# A helical minibinder against a putative amidase domain-containing protein

The starting design is an 83-residue minibinder that meets its target, a putative amidase domain-containing protein, with two helices.

Target sequence: MLTEYPLDPTSAVSYARRWAFGRNPAYYDFDPIGGDCTNFISQCIFAAGAVMNFTPDIGWYYISLNDRAAAWTGVEYFARFILTNTGAGPFGRLISSRELRTGDVVQLGNSQRFYHTLLVIGRQSGEVLVAAHSRNVFGAKLSDYSFTQLRCLRIDSARRYT

Starting design: MDLKEELEELLEFAETFMDRIQRKYIKLSEREFEKKEDDDGDDDEEDKKAIEAFKKKLAIFRALRVLFRKLFEELEDDDDDDD

Predicted starting complex, target first:
């Protein structure tokens, strides 16, 4: 039986605080081969309590460098999984940037594609603050980033078998 | 309970167990990293063995999940009333 449950944004932010300036040895560091940004955010969502979805290829899982879902490490694949998942694992919806709060995920894009995935860790004086890899940050202002498209995802729930 | 329902429950169980195994593997890998900062020596060898055992268990359950899905798909094809 598939049951929805809330994720814990405090745990996601705590994970990001611990690992923003390092690399968790349980995971491969993708910086040399395309970037670690989505891998890092997937780790934060997993730390928030989301279970993996082990559907081959189209799920959301990480076992090793050579055995992972595209959605775990890929910017566009991550968003597609989150927005369409009806099975186990995290799911969510699009929100406006005005609605951003702690635990939300933002993706930056240019005219052709989205290329960066970041975790919202809070607001300070009206500024949205983020954590990310690729450029390691914890508490950087979203407004300091250069982008022409922004995709905001609220991922406050997951499903698991009970 | 029919066979298709039992296979579906086994698939659900396999996925749940794979997540639990992977979460434990991740926790042990994090602990191994923290122990390197403290340098506890031979205790690291026991954790390395546990990590490898979790990898083997995960591979087994993943293979079982593939087989169960294949069997489930075979039963759906037979439901075309070719009898």
């Amino acid at each position: 039986m598939l049951t929805e449950y809330p994720l814990d944004p405090t745990s996601a932010v705590s994970y990001a605080r611990r690992w923003a300036f390092g690399r968790n040895p349980a995971y491969y560091d993708f910086d040399p081969i395309g970037g670690d940004c989505t891998n890092f955010i997937s780790q934060c969502i997993f730390a928030a309590g989301a279970v993996m979805n082990f559907t081959p290829d189209i799920g959301w899982y990480y076992i090793s460098l050579n055995d992972r879902a595209a959605a775990w490490t890929g910017v566009e694949y991550f968003a597609r999984f989150i927005l369409t998942n009806t099975g186990a694992g995290p799911f969510g919806r699009l929100i406006s940037s005005r609605e951003l709060r702690t635990g939300d995920v933002v993706q930056l894009g240019n005219s052709q594609r989205f290329y960066h995935t970041l975790l919202v860790i809070g607001r300070q004086s009206g500024e949205v603050l983020v954590a990310a890899h690729s450029r390691n940050v914890f508490g950087a202002k979203l407004s300091d980033y250069s982008f022409t498209q922004l995709r905001c995802l609220r991922i406050d729930s997951a499903r698991r078998y009970t | 309970m029919d066979l298709k329902e039992e296979l579906e429950e086994l698939l659900e169980f396999a996925e749940t167990f794979m997540d639990r195994i992977q979460r434990k593997y991740i926790k042990l890998s994090e602990r191994e990293f923290e122990k390197k900062e403290d340098d506890d020596g031979d205790d690291d060898e026991e954790d390395k063995k546990a990590i490898e055992a979790f990898k083997k268990k995960l591979a087994i359950f993943r293979a079982l999940r593939v087989l169960f899905r294949k069997l489930f798909e075979e039963l759906e094809d037979d439901d075309d009333d070719d009898d």

Helix 1 runs from the target's Tyr161, past Phe54, Met52 and Phe46, to a patch around Arg18 and Ala26. Helix 2 reaches the target's Phe54, Ile63 and Asp67. All structures here are computed, as is every gain, loss or retention of binding; none is measured. Each step mutates the binder and is compared with the baseline, the best design up to that point.

## Helix 1 and the target's loops

Step 1 is Ile26Val + Glu34Arg. Ile26 rests against the target's Ala26, Tyr27 and Phe46, and Glu34 forms a salt bridge with its Arg18. If these mutations are made, binding is likely to be far poorer. Valine no longer reaches Phe46, and Arg34 finds no steady partner. Placing a positive charge near Arg18 is a plausible cause, though the pair is not separated.

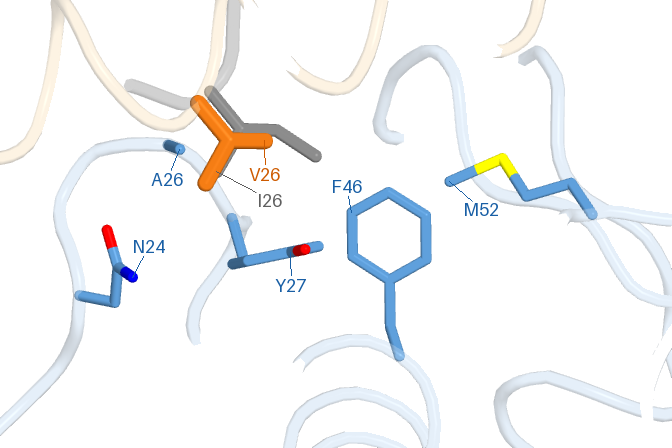
Ile26Val near target Ala26, Tyr27 and Phe46, with the old side chain in gray, the new one in orange and target residues in blue. These views use one predicted model apiece and draw its polar contacts as dashes; the text counts only contacts that most of the models share.

Step 2, Glu15Ile + Ile26Phe, alters Ile26 again and replaces a glutamate that lies against target Phe54 and hydrogen-bonds to its backbone. With both applied, binding is presumably much reduced. The binder cannot be placed with confidence, so no contacts are available to explain the loss.

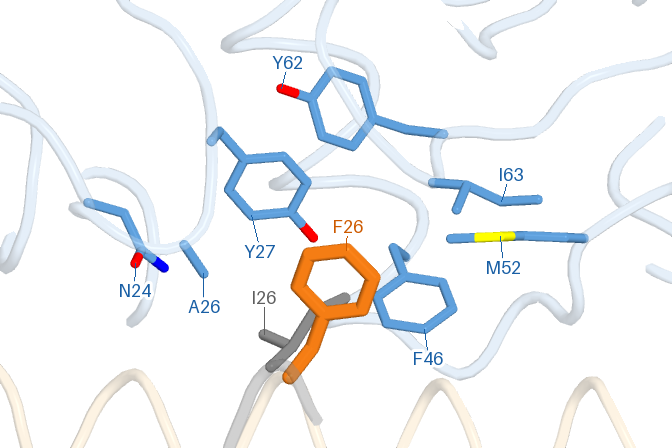
Ile26Phe among target Ala26, Tyr27, Phe46 and Met52.

Step 3 makes Glu15Leu alone, at the same contact with target Phe54. This variant is predicted to bind more loosely. Leucine still touches Phe54 but cannot form the hydrogen bond, suggesting that a purely hydrophobic side chain suits this spot less than an acidic one.

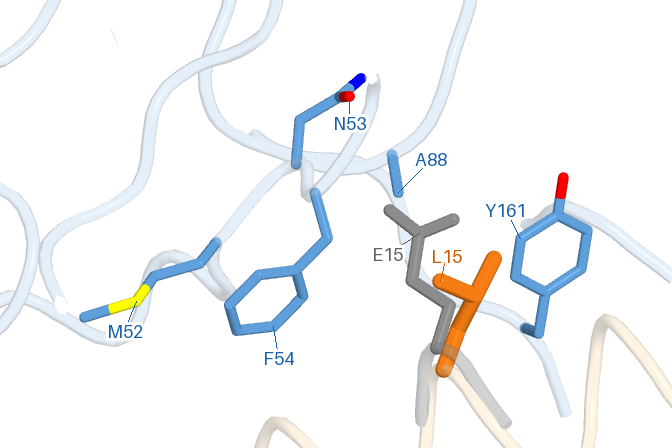
Glu15Leu near target Phe54 and Tyr161.

Step 4 is Asp19Gln + Glu34Gln. Asp19 contacts target Val51 and hydrogen-bonds to the Met52 backbone, while Glu34 pairs with target Arg18. Applied to the baseline, the pair strongly disfavors predicted binding. Gln19 keeps both contacts, but Gln34 loses Arg18, and the binder's Glu15 shifts from target Phe54 to Tyr161. Either the longer side chain at 19 or the lost salt bridge could contribute.

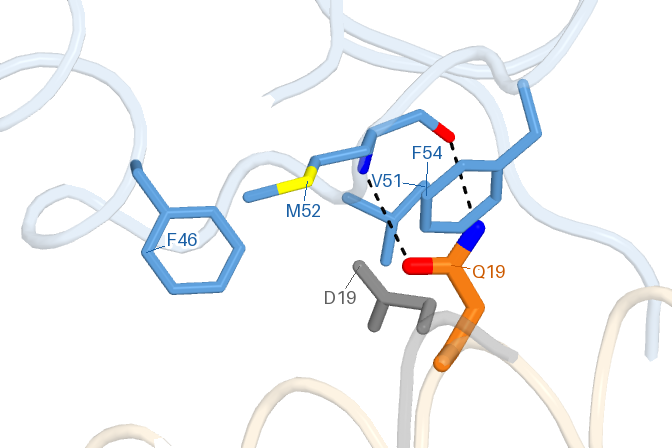
Asp19Gln beside target Val51 and Met52.

Step 5, Gln22Met, replaces a residue that touches target Met52 and hydrogen-bonds to the Tyr62 backbone. For this variant, the computed strength of binding persists. Methionine trades the hydrogen bond for contact with target Ile63, apparently an even exchange. The baseline keeps glutamine.

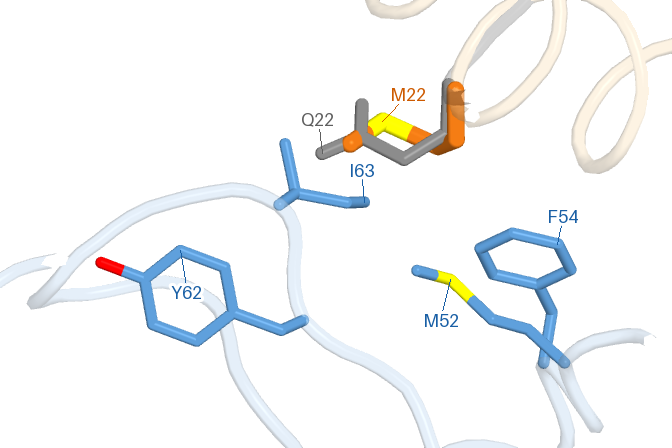
Gln22Met near target Met52, Tyr62 and Ile63.

Step 6 is Glu12Ile + Ile26Val. Glu12 lies against target Tyr161 and hydrogen-bonds to the Met1 backbone; Ile26 touches target Ala26, Tyr27 and Phe46. The result is a probable improvement, and this becomes the baseline. Ile12 keeps only Tyr161, whose ring may prefer a nonpolar neighbor, and Val26 gives up Phe46. The binder's Gln22, Tyr25 and Arg62 gain packing against target Ile63, Ala26 and Asp67, respectively, while Glu15 loses its hydrogen bond. Valine's presence here makes Arg34 the likelier liability in step 1.

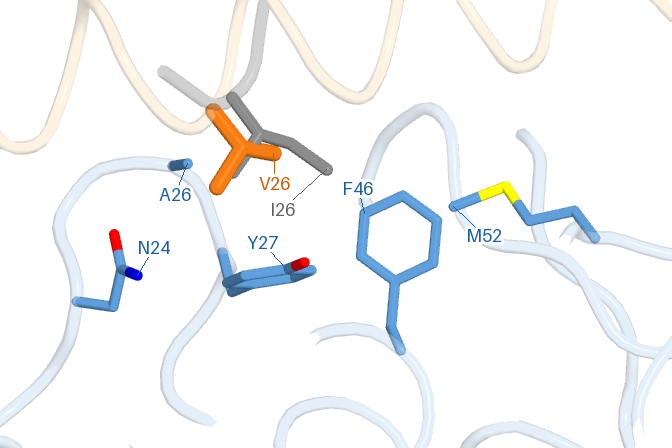
Ile26Val near target Ala26, Tyr27 and Phe46.

## Around target Phe54 and Val51

Step 7 is Glu15Lys + Arg69Asn, whose original residues touch target Phe54 and Pro56, respectively. If both are made, binding is likely to be poorer. Lys15 stays on Phe54, but Asn69 only grazes Pro56, and the binder's Arg65 stops packing against Phe54. Charge reversal at 15 or shorter reach at 69 may be responsible.

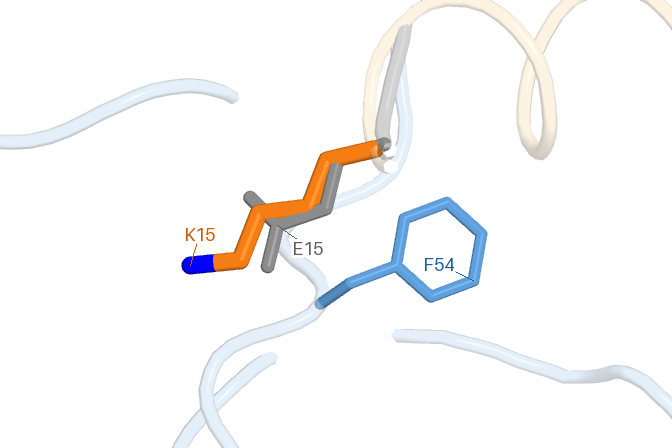
Glu15Lys beside target Phe54.

Step 8, Glu15Asp + Glu34Gly, changes the residues contacting target Phe54 and Arg18. With these applied, binding is presumably maintained, and the baseline stands. Asp15 retains the charge and the Phe54 contact. Gly34 has no steady partner, but the binder's Glu30 takes over the salt bridge to Arg18, which may explain why Glu34 is dispensable here.

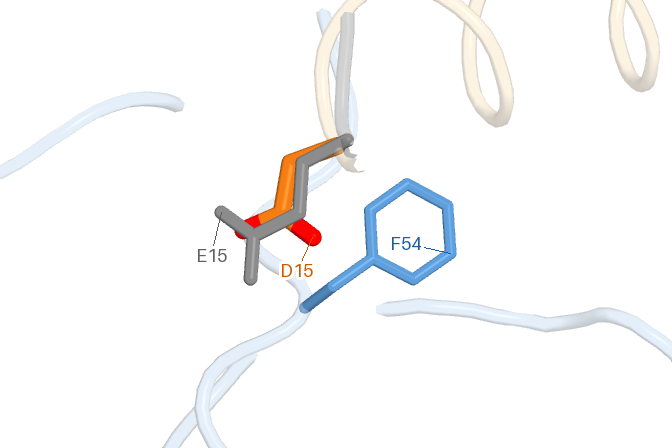
Glu15Asp beside target Phe54.

Step 9 is Asp19Leu, at the residue that touches target Val51 and bonds to the Met52 backbone. The variant is predicted to bind far more loosely. Leucine contacts target Phe46 and Val51 but loses the hydrogen bond, and the binder's Arg23 loses its own bond to the Phe46 backbone. Added hydrophobic contact seemingly cannot replace these polar anchors.

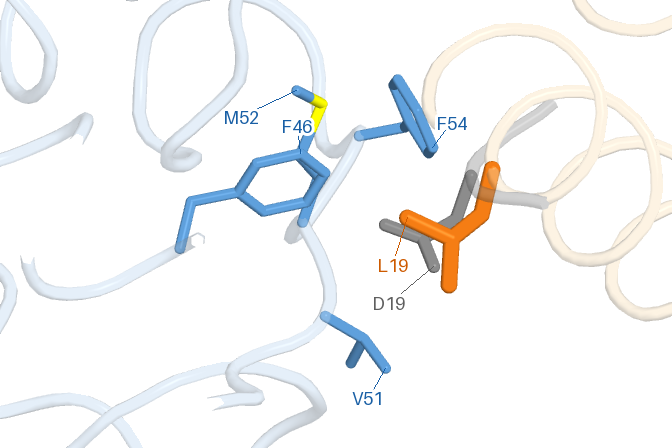
Asp19Leu among target Phe46, Val51 and Met52.

## Helix 2 and its neighbors on helix 1

Step 10 is Arg62Lys + Lys70Tyr. Arg62 lies against target Ile63 and Asp67 and forms a salt bridge with the latter; Lys70 has no steady target contact. Applied to the baseline, the pair favors predicted binding and is carried forward. Lys62 keeps just the salt bridge, and Tyr70 makes no lasting contact, so the contacts do not explain the gain.

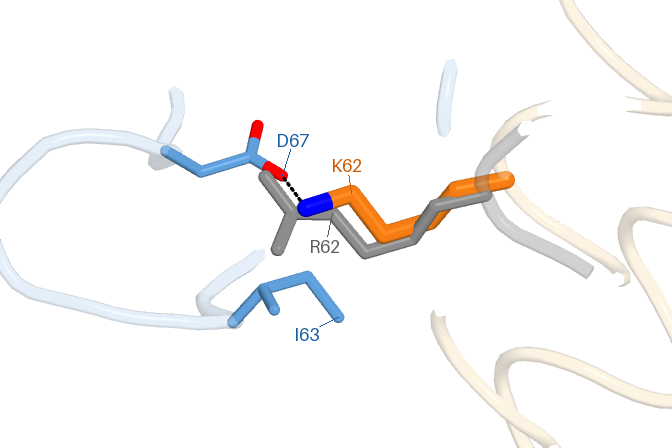
Arg62Lys near target Ile63 and Asp67.

Step 11, Asp19Asn + Lys62His, alters the bond to the target's Met52 backbone and the salt bridge to its Asp67. For this variant, the computed strength of binding shrinks. Asn19 keeps its hydrogen bond and adds packing against Met52. His62 touches target Ile63 and hydrogen-bonds to Asp67, but this mostly neutral side chain may be a poor substitute for a full positive charge.

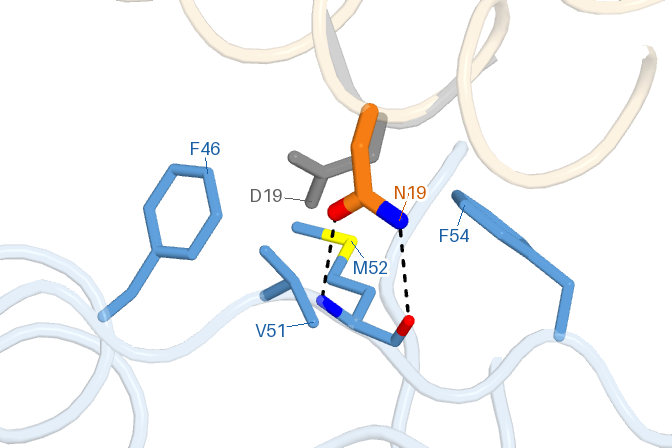
Asp19Asn beside target Val51 and Met52.

Step 12 is Thr16Ile + Arg69Tyr. Thr16 has no steady partner, and Arg69 touches target Pro56. The result is a probable large impairment. Ile16 reaches target Tyr161 and Tyr69 covers Thr55 and Pro56, while the binder's Gln22 leaves target Ile63. These mostly added contacts give no clear reason for the drop.

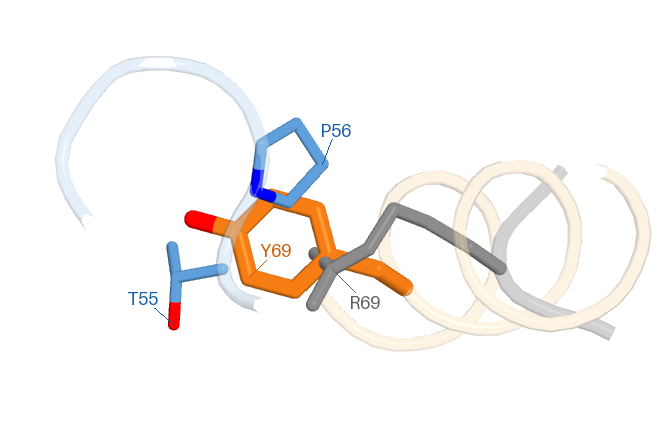
Arg69Tyr beside target Thr55 and Pro56.

Step 13, Val66Asp, changes a residue with no steady target contact. If it is made, binding is likely to be better, and the variant becomes the baseline. Asp66 also stays clear of the target, so the effect is presumably indirect. An acid roughly one turn from the binder's Lys62 and Arg69 might steady helix 2.

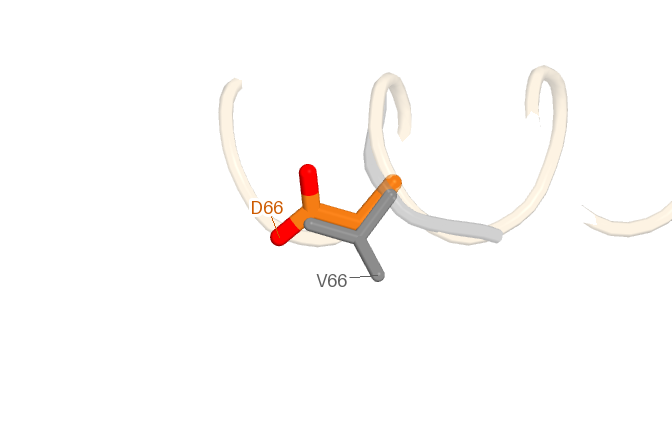
Val66Asp, with no target residue close enough to be drawn.

Step 14 is Ile12Glu + Arg65Phe. Ile12 rests on target Tyr161, and Arg65 hydrogen-bonds to the target's Phe54 backbone. With both applied, binding is presumably reduced. Glu12 still touches Tyr161, but Phe65 cannot make the bond and only brushes Phe54. Although the binder's Glu15 regains its bond to Phe54, losing the one from position 65 or the nonpolar residue at 12 may matter more.

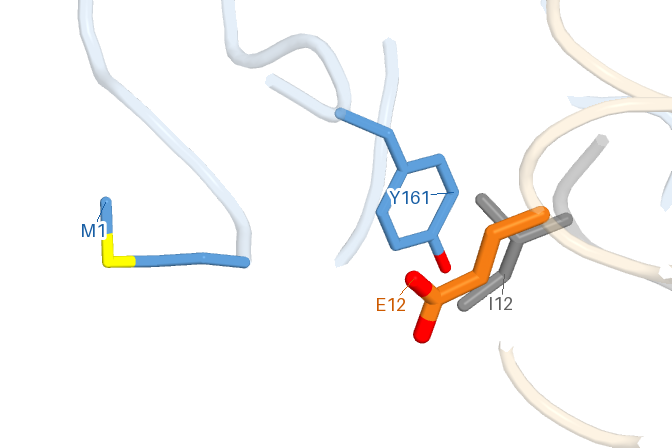
Ile12Glu near target Met1 and Tyr161.

Step 15 is Leu3Glu + Arg69Tyr. Leu3 has no steady target contact, and Arg69 touches target Pro56. The variant is predicted to bind far more loosely. Glu3 stays off the target and Tyr69 again covers Thr55 and Pro56. Despite a few contacts gained elsewhere, the binder's Asp19 loses its bond to the target's Met52 backbone, a possible cause that echoes step 9.

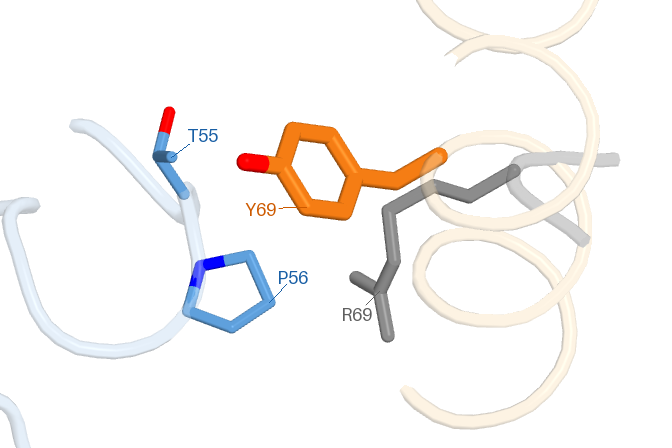
Arg69Tyr beside target Thr55 and Pro56.

Step 16, Asp19Asn + Arg69Tyr, combines changes at the contacts with target Val51 and Met52 and with Pro56. Applied to the baseline, the pair is predicted to be binding-neutral and is not kept. Asn19 holds the Met52 bond, Tyr69 covers Thr55 and Pro56, and the binder's Glu15 bonds to target Phe54 again. Tyr69 thus appears tolerable in some contexts, and Asn19's presence points toward His62 as the weakness in step 11.

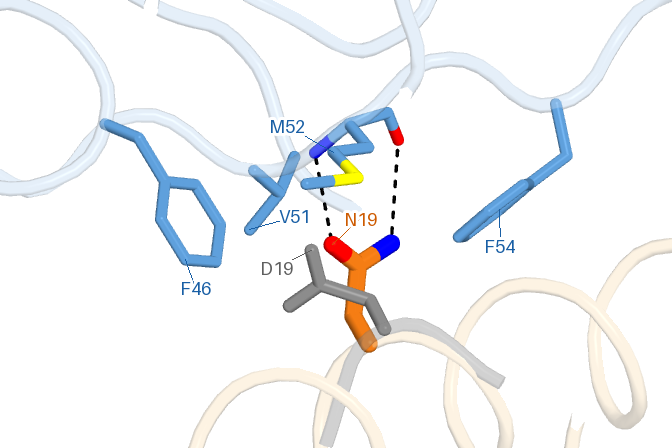
Asp19Asn beside target Val51 and Met52.

Step 17 is Glu34Arg + Lys62Phe. Glu34 forms a salt bridge with target Arg18; Lys62 forms one with Asp67 and touches Ile63. For this variant, the computed strength of binding shrinks sharply. Arg34 has no steady partner and Phe62 merely lies against Asp67. Losing both salt bridges is the likely reason.

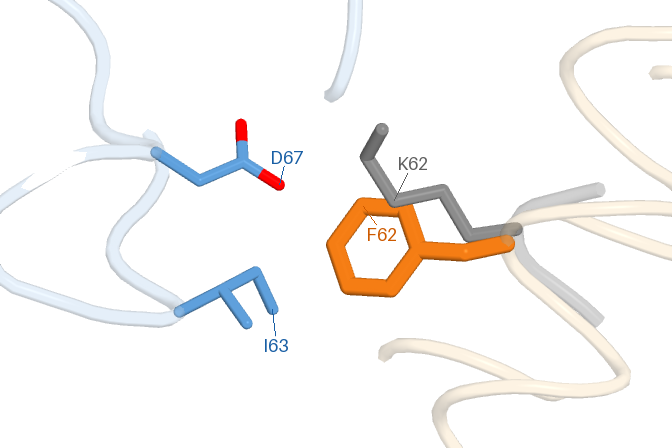
Lys62Phe near target Ile63 and Asp67.

## The whole interface

The best design comes from step 13 and carries Glu12Ile + Ile26Val + Arg62Lys + Val66Asp + Lys70Tyr. Its modelled interface is confident, and it is predicted to bind far better than the start.

Final design: MDLKEELEELLIFAETFMDRIQRKYVKLSEREFEKKEDDDGDDDEEDKKAIEAFKKKLAIFKALRDLFRYLFEELEDDDDDDD

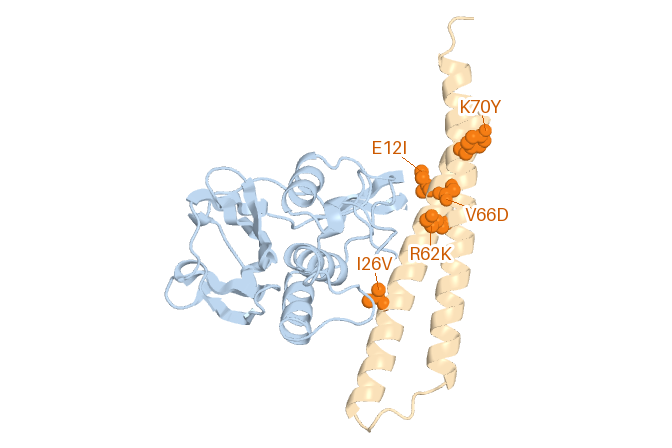
The final complex, with the target in pale blue, the binder in pale orange and side chains that differ from the start as orange spheres.

The predictions favor a binder that combines backbone hydrogen bonds with two salt bridges. Position 19 needs a short polar side chain, aspartate or asparagine, to bond to the target's Met52 backbone. The binder's Arg23 and Arg65 bond to the backbone at target Phe46 and Ala50 and at Phe54, respectively. Target Arg18 is best met by an acid at 34 or 30, and target Asp67 by a positive residue at 62.

For packing, the favored design has isoleucine at 12 against target Tyr161 and valine at 26 against target Ala26 and Tyr27, though these improved only as a pair. The binder's Met18 and Phe33, never varied, cover target Phe54 and the Trp19 and Pro25 patch. Position 15 does best with an acid, 22 accepts glutamine or methionine, and aspartate is favored at 66, off the interface.

The predictions argue against leucine at 15 or 19 and, less directly because they came in pairs, against arginine at 34, phenylalanine at 26 or 65, and ring side chains at 62. Tyrosine at 69 never accompanies a predicted gain, despite touching more of the target.